User: The target is a hemerythrin-like metal-binding protein from Desulfovibrio sp. X2, and the binder is an 89-residue minibinder.

Target sequence: MGIIKWGPELETGIASVDREHRQLVDTLNELLTAMSGGKGGEVCTTIVGRLNTYAAQHFTAEEKLFADSGYPDTARHADEHRKFTDKAAAFQADCAAGRKFLTMPVAKFLSDWLVNHIQGQDMQYVSYLKAKGAR

Starting binder: MTEEEEFEILEEMSKVADKVMGEKEFEKLAFNIFFYEDFTEKELRELLDQIPVESEEQRAALEKLKKIAVKYLRELKKEKKKKKKKKKQ

Predicted complex (target, then binder):
Amino acid sequence: MGIIKWGPELETGIASVDREHRQLVDTLNELLTAMSGGKGGEVCTTIVGRLNTYAAQHFTAEEKLFADSGYPDTARHADEHRKFTDKAAAFQADCAAGRKFLTMPVAKFLSDWLVNHIQGQDMQYVSYLKAKGAR
Amino acid sequence: MTEEEEFEILEEMSKVADKVMGEKEFEKLAFNIFFYEDFTEKELRELLDQIPVESEEQRAALEKLKKIAVKYLRELKKEKKKKKKKKKQ
Repeated sequence: MGIIKWGPELETGIASVDREHRQLVDTLNELLTAMSGGKGGEVCTTIVGRLNTYAAQHFTAEEKLFADSGYPDTARHADEHRKFTDKAAAFQADCAAGRKFLTMPVAKFLSDWLVNHIQGQDMQYVSYLKAKGAR
Repeated sequence: MTEEEEFEILEEMSKVADKVMGEKEFEKLAFNIFFYEDFTEKELRELLDQIPVESEEQRAALEKLKKIAVKYLRELKKEKKKKKKKKKQ
């Protein structure tokens, strides 16, 4: 395995959320594909910068939805978002320094984190919103 | 393994690998270690054994790289095994 596979298990059913999640997955896949071909160094800084921008926008939008809906697990989600942001910032620094092999464990961490976050925590939140919106 | 221990191992591996392979081959090796789910110690050793070495210095570096990489692959597999047990599938 090497590249994150987009499929039904990642789809929440809320179009804006799915679009933002797909953008993050596609961005990581672009990086992973380049790394698999030995071209990660050419693109690492640019792609990780885009990843950080998209993640910040997505997390800000999610946290506003948490606050507006009264989602009870808001603080825990914000902590998980901060863990991703901290790792992504360290990753960007490693790309800029040219430490390509040292960036592989971080790329793996972010890839696993994103899939697990979507399938676990974000699905719980989406279920809460759908139940609340059905009222 | 702690994050500090992991970085120290990876930094040493990178320095040793620079003596025996180019950036492209190094990145492909790293990709296999981290992302190829069924990558085995046997496959890792076979891949490294095919690297051409032209000096005793390179041969010693390649042998050191094999030891570090195999040890690291074992640690990653232990961490994967722990994660699968926690997922409750």

Where does the binder sit?

Expert: Its first two helices cover two stretches of the target. One runs from Leu32 to Glu42 and is rich in glycine. The other is a loop, Arg99 to Thr103, leading into a helix that carries Met104, Pro105 and Lys108. All structures and binding effects here are computed predictions, not measurements.

User: The first round is Ile33Leu, in binder helix 2, where the isoleucine has no stable contact with the target. What happens?

Expert: Predicted binding is reduced, and the starting design remains the current lead. The variant cannot be placed reliably on the target. Contacts don't explain this, though isoleucine's shape may matter to the binder's own packing.

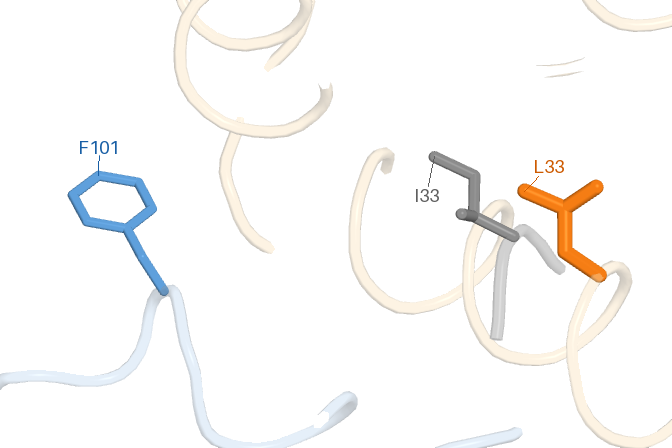
Ile33Leu near the target's Phe101, with the old side chain gray, the new one orange and target residues blue. In every panel, a dashed line is a polar contact in that particular model; some don't hold up in repeat predictions, and the text doesn't count them.

User: What about Phe7Met + Leu10Tyr in helix 1? Phe7 only grazes the target's Leu102, and Leu10 rests on its Pro105.

Expert: Predicted binding is improved, so this becomes the current lead. Met7 packs against the target's Pro105, while Tyr10 touches its Phe101, Met104 and Pro105 and hydrogen-bonds to the Phe101 backbone. Binder Glu6 gains a salt bridge to target Lys108, and binder Glu23 loses one to target Lys100. Fuller coverage of this nonpolar patch probably helps, but neither substitution can be credited alone.

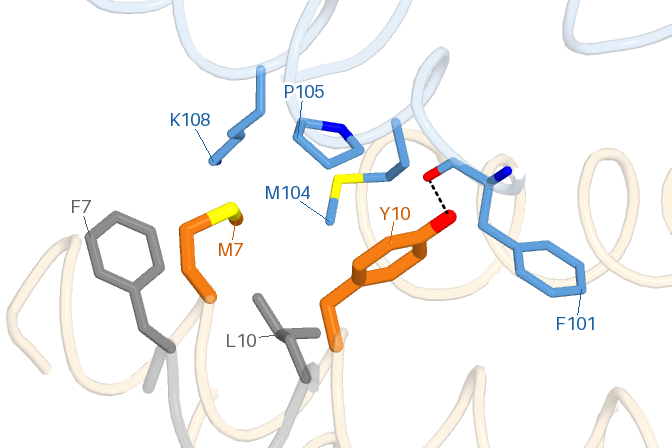
Phe7Met + Leu10Tyr, with the old binder laid onto the new pose, beside target Phe101, Met104, Pro105 and Lys108.

User: In helix 2, Lys24 touches the target's Gly38 and forms a salt bridge with its Glu42. How does Lys24Pro fare?

Expert: It leaves predicted binding unchanged and is not kept. Proline still touches target Gly38, and binder Glu27 gains a hydrogen bond to the target's Gly41 backbone. The salt bridge is gone, so it seems dispensable.

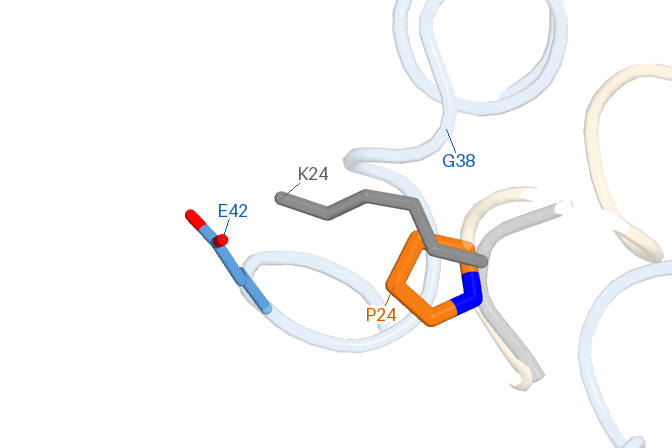
Lys24Pro with target Gly38 and Glu42.

User: And Lys28Leu? This helix 2 lysine lies across the target's Gly37 and Gly38.

Expert: Here predicted binding is reduced, so Lys28 stays. Leucine reaches only Gly38, which binder Glu27 no longer touches. A long, flexible side chain may fit these glycines better than a branched one.

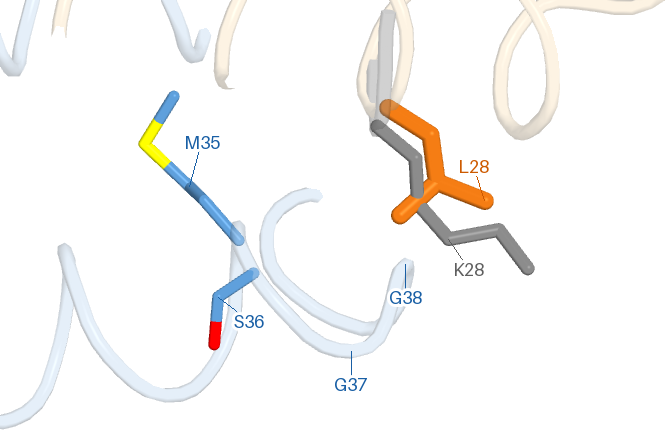
Lys28Leu with target Met35, Ser36, Gly37 and Gly38.

User: Next is Glu6Val + Tyr10Ser. Glu6 pairs with the target's Lys108 but sits near its negative Asp112. Tyr10 has its backbone hydrogen bond and its packing around target Pro105.

Expert: Predicted binding is essentially unchanged, and the current lead stands. Val6 packs on the target's Pro105, while Ser10 only brushes that residue and Leu102. Either the tyrosine's contacts are not essential, or replacing Glu6 offsets their loss.

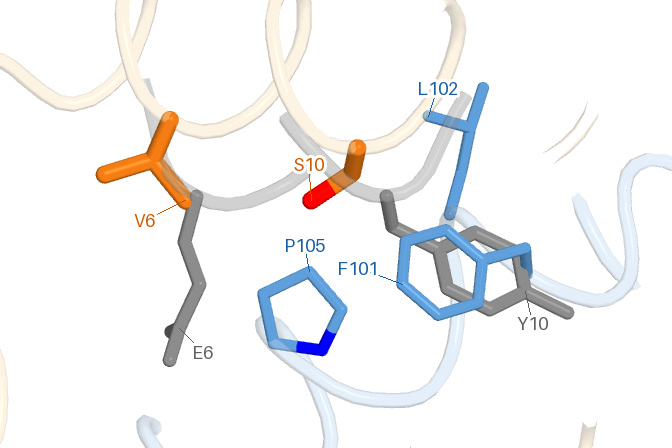
Glu6Val + Tyr10Ser, with the old binder laid onto the new pose, beside target Phe101, Leu102 and Pro105.

User: What does Glu6Ala + Lys24Arg do? Glu6 is still near the target's Lys108 and Asp112, and Lys24 meets its Gly38 and Glu42.

Expert: The pair becomes the current lead, because predicted binding is improved. Ala6 makes only faint contact with target Pro105, and Arg24 keeps both of the lysine's contacts. Removing the repulsion from target Asp112 may outweigh losing a salt bridge, or arginine may suit its spot better. This round cannot separate the two.

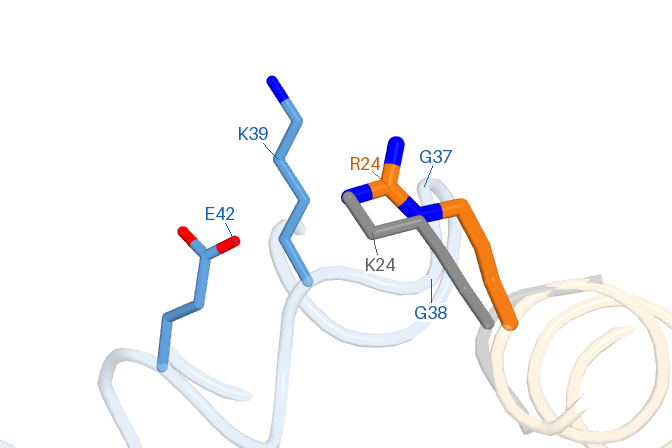
Lys24Arg with target Gly37, Gly38, Lys39 and Glu42.

User: Phe26, in helix 2, packs against the target's Phe101. What comes of Phe26Leu?

Expert: Predicted binding is reduced, and the substitution is dropped. Leucine has no lasting target contact, and binder Asp18 loses its salt bridge to target Lys100. Leucine is probably too short to reach the Phe101 ring.

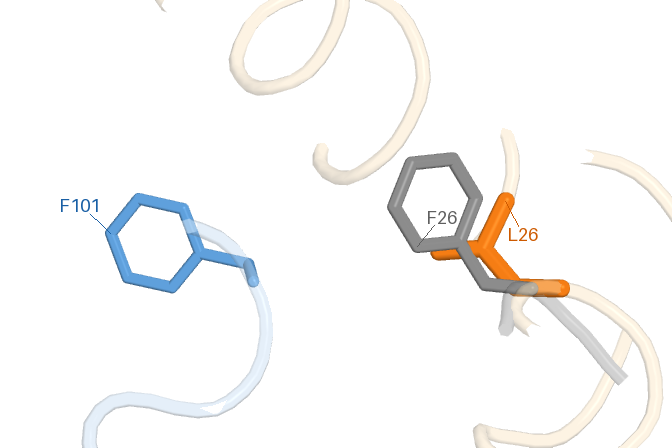
Phe26Leu with target Phe101.

User: How about Lys28Ser, again replacing the lysine over the target's Gly37 and Gly38?

Expert: Predicted binding is greatly reduced, so the lysine remains. Serine hydrogen-bonds to the target's Ser36 backbone but covers neither glycine. Like leucine, it gives up Gly37, which suggests that reach matters more here than an added hydrogen bond.

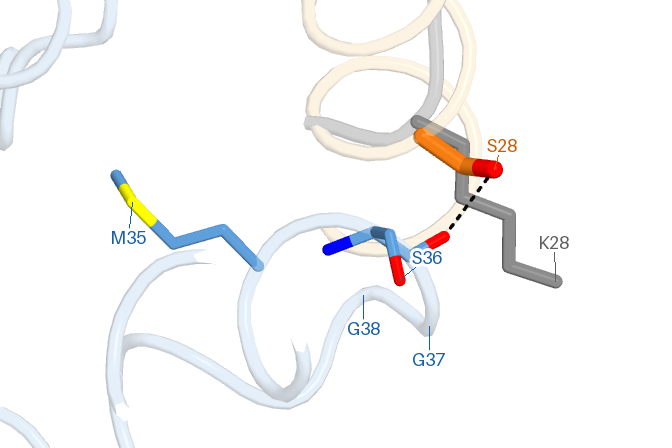
Lys28Ser with target Met35, Ser36, Gly37 and Gly38.

User: Tyr72, in helix 4, only skims the target's Pro105. What is the effect of Tyr72Lys?

Expert: With lysine there, predicted binding is sharply reduced, and the current lead holds. Lys72 makes no stable target contact, and the interface shifts: binder Phe34 leaves target Pro105, while binder Glu23 and Glu27 gain hydrogen bonds to the target's loop. These contacts don't account for so large a drop. The tyrosine may support the binder's contacting helices.

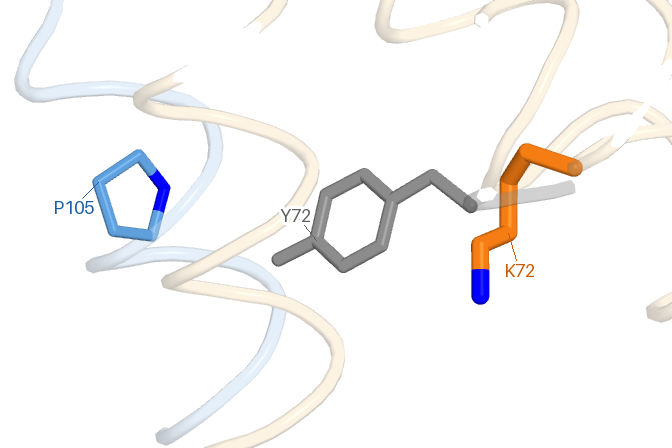
Tyr72Lys with target Pro105.

User: Consider Tyr10Asp + Phe31Pro. Tyr10 now hydrogen-bonds to the target's Leu102 backbone and packs on its Thr103, Met104 and Pro105. Phe31, in helix 2, touches the target's Ile3, Leu32, Met35, Ser36 and Met104.

Expert: Predicted binding is greatly reduced, and neither is kept. No dependable pose emerges. Proline removes a well-packed ring and tends to disrupt a helix, while aspartate brings charge to a largely nonpolar patch. Either could be responsible.

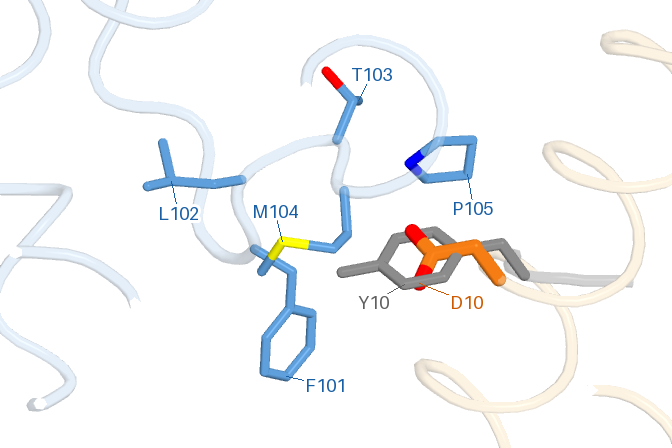
Tyr10Asp, with the variant laid onto the earlier design's pose, beside target Phe101 through Pro105.

User: Phe35, also in helix 2, sits against the target's Leu32, Met104, Ala107 and Lys108. What does Phe35Tyr do?

Expert: Although it adds only a hydroxyl, predicted binding is strongly reduced, so Phe35 stays. Tyrosine keeps most of the packing and hydrogen-bonds to the backbone of target Ala107 and Lys108. Those bonds may not repay the cost of taking a hydroxyl out of water and fitting it into a snug, nonpolar site.

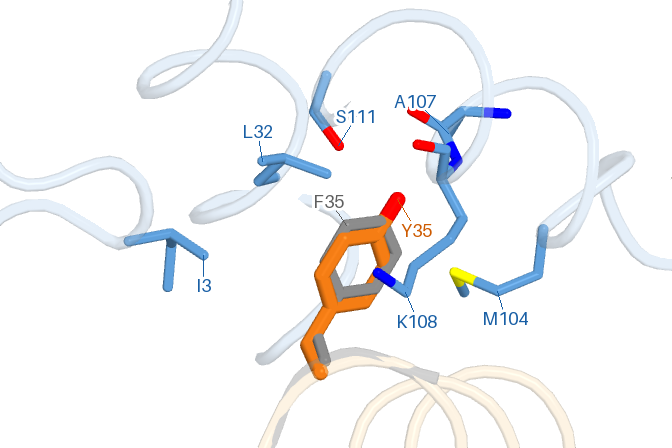
Phe35Tyr with target Ile3, Leu32, Met104, Ala107, Lys108 and Ser111.

User: Its neighbor Phe34 packs on the target's Met104, Pro105 and Lys108. What about Phe34Glu?

Expert: Predicted binding is improved, making this the current lead. Glutamate still packs against target Met104 and Lys108, and binder Tyr10 gains a hydrogen bond to the Met104 backbone. A negative charge may suit the positive Lys108, although no salt bridge appears, and the smaller side chain may leave Tyr10 more room.

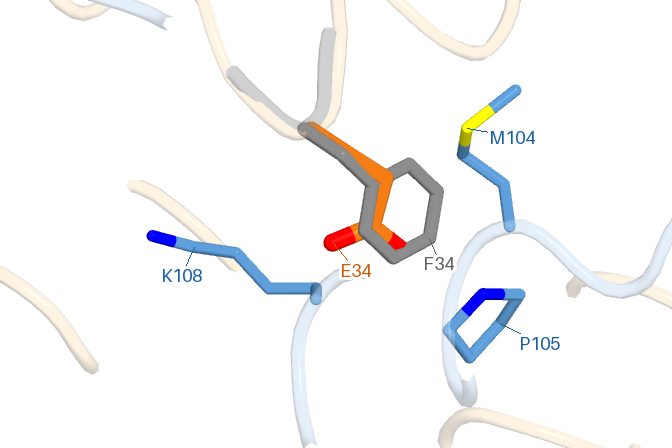
Phe34Glu with target Met104, Pro105 and Lys108.

User: In helix 2, Glu23 touches the target's Lys100 and Phe101, and Phe26 also rests on Phe101. How does Glu23Asp + Phe26Met compare?

Expert: Predicted binding comes out unchanged, and the pair is not adopted. Asp23 forms a salt bridge with target Lys100, while binder Tyr10 loses both backbone hydrogen bonds. Met26 still reaches target Phe101, as leucine did not, hinting that length matters more here than an aromatic ring.

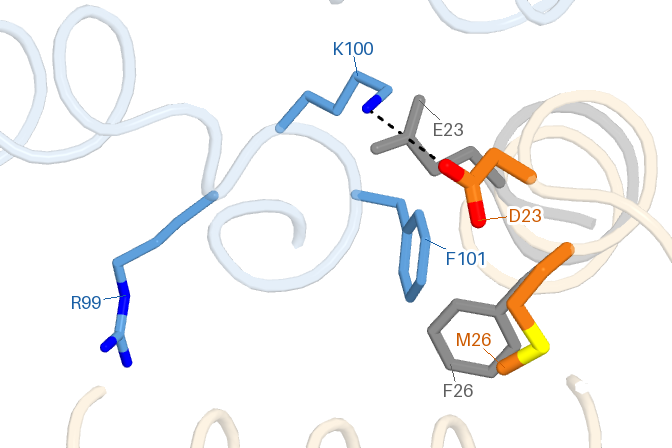
Glu23Asp + Phe26Met with target Arg99, Lys100 and Phe101.

User: What happens with Glu12Arg + Lys85Ala, in helices 1 and 4? Neither original residue has a stable target contact.

Expert: Predicted binding is reduced, so both are discarded. The new residues also stay clear of the target, yet binder Glu11 loses its salt bridge to target Arg99, and binder Tyr10 loses its backbone hydrogen bonds. The effect seems indirect, and its cause is unclear.

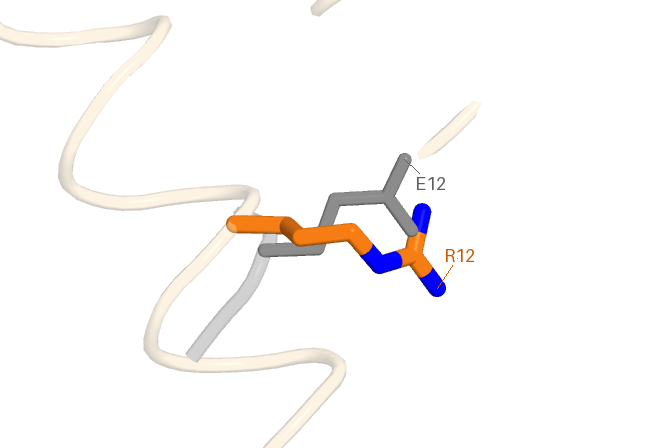
Glu12Arg, with no target residue close enough to be drawn.

User: And Lys28Ile + Phe31Tyr? Lys28 now touches the target's Gly37, and Phe31 its Leu32, Met35, Ser36 and Met104.

Expert: For this pair, predicted binding is greatly reduced, and the current lead is retained. The variant finds no reliable position on the target. Isoleucine may lack lysine's reach, and the tyrosine's hydroxyl may be unwelcome among mostly nonpolar side chains, but their effects cannot be told apart.

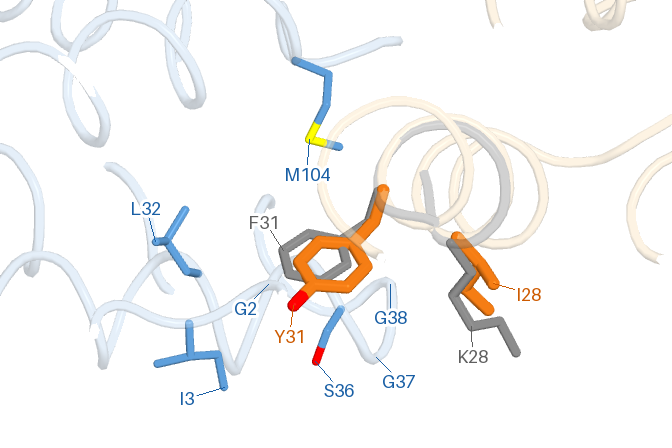
Lys28Ile + Phe31Tyr, with the variant laid onto the earlier design's pose, beside target residues including Leu32, Ser36, Gly37 and Met104.

User: Glu27, in helix 2, packs on the target's Met35 and Gly38 and hydrogen-bonds to its Lys39 and Gly40 backbone. Glu34 touches target Met104 and Lys108. What does Glu27Phe + Glu34Ser give?

Expert: Predicted binding is steeply reduced, so both glutamates stay. The binder's placement becomes uncertain. Phenylalanine cannot make Glu27's hydrogen bonds, and serine may be too short to replace Glu34's packing, so both could contribute.

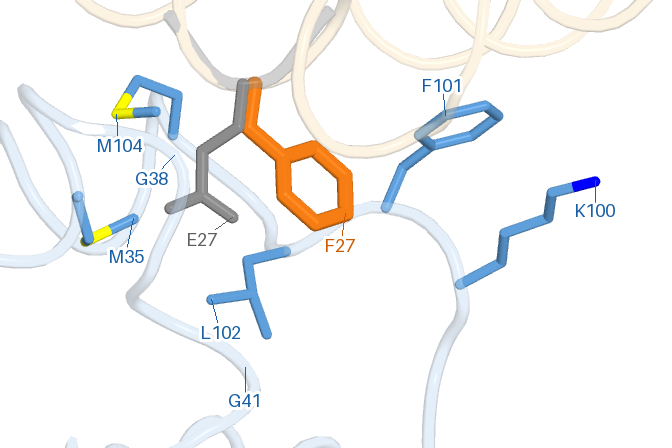
Glu27Phe, with the variant laid onto the earlier design's pose, beside target residues including Met35, Gly38, Gly41 and Phe101.

User: Glu54 sits in a binder loop with no stable target contact. What about Glu54Lys?

Expert: Predicted binding is unchanged, and the substitution is not kept. Lysine does not engage the target either, which probably explains why reversing the charge matters so little.

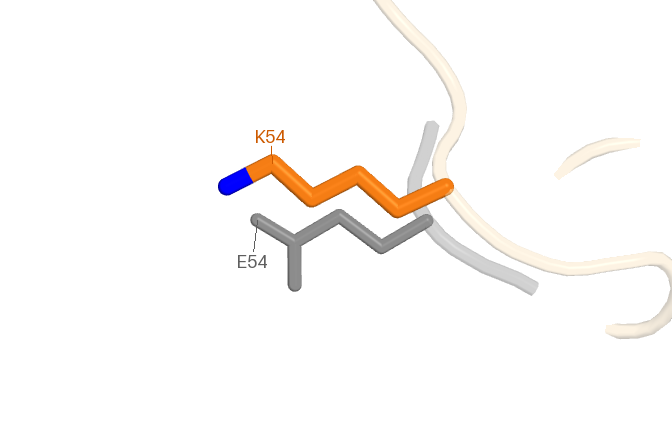
Glu54Lys, with no target residue close enough to be drawn.

User: Which design is best overall?

Expert: The one carrying Glu6Ala + Phe7Met + Leu10Tyr + Lys24Arg + Phe34Glu. Its predicted binding is greatly improved over the start, and its interface is modelled with confidence.

Final binder: MTEEEAMEIYEEMSKVADKVMGEREFEKLAFNIEFYEDFTEKELRELLDQIPVESEEQRAALEKLKKIAVKYLRELKKEKKKKKKKKKQ

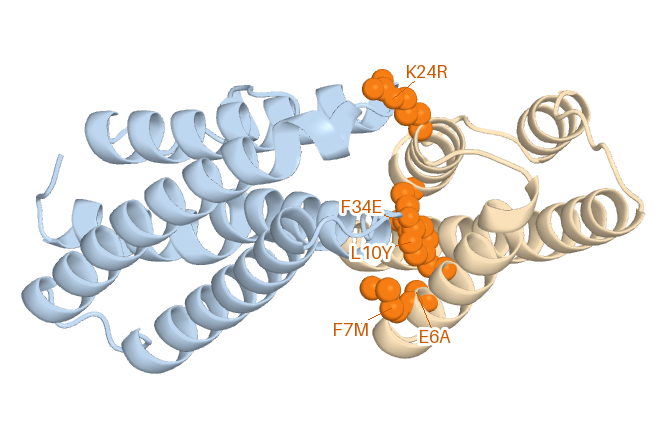
The whole final complex, with the target pale blue, the binder pale orange and side chains that differ from the start as orange spheres.

User: So what does this target want from a binder?

Expert: The predictions favor a nonpolar center, with binder Phe31 and Phe35 against the target's Leu32 and Met104. Beside them, binder position 34 does better with glutamate than phenylalanine, next to target Lys108.

On the glycine-rich side, they favor binder Glu27 hydrogen-bonding to the target's backbone and the long Lys28 over target Gly37. Along the target's loop, binder position 26 appears to need a nonpolar side chain that reaches target Phe101, while binder Glu11 and Asp18 pair with target Arg99 and Lys100. Binder Met7 and Tyr10 around target Pro105 are favored as a pair, as are binder Ala6 and Arg24.

In the binder, the predictions argue against tyrosine at 35, leucine at 26 and shorter side chains at 28. Replacing Phe31 or Glu27 looks risky, though each is changed only alongside another substitution. Ile33 and Tyr72 are also best preserved, even though they make little or no contact with the target.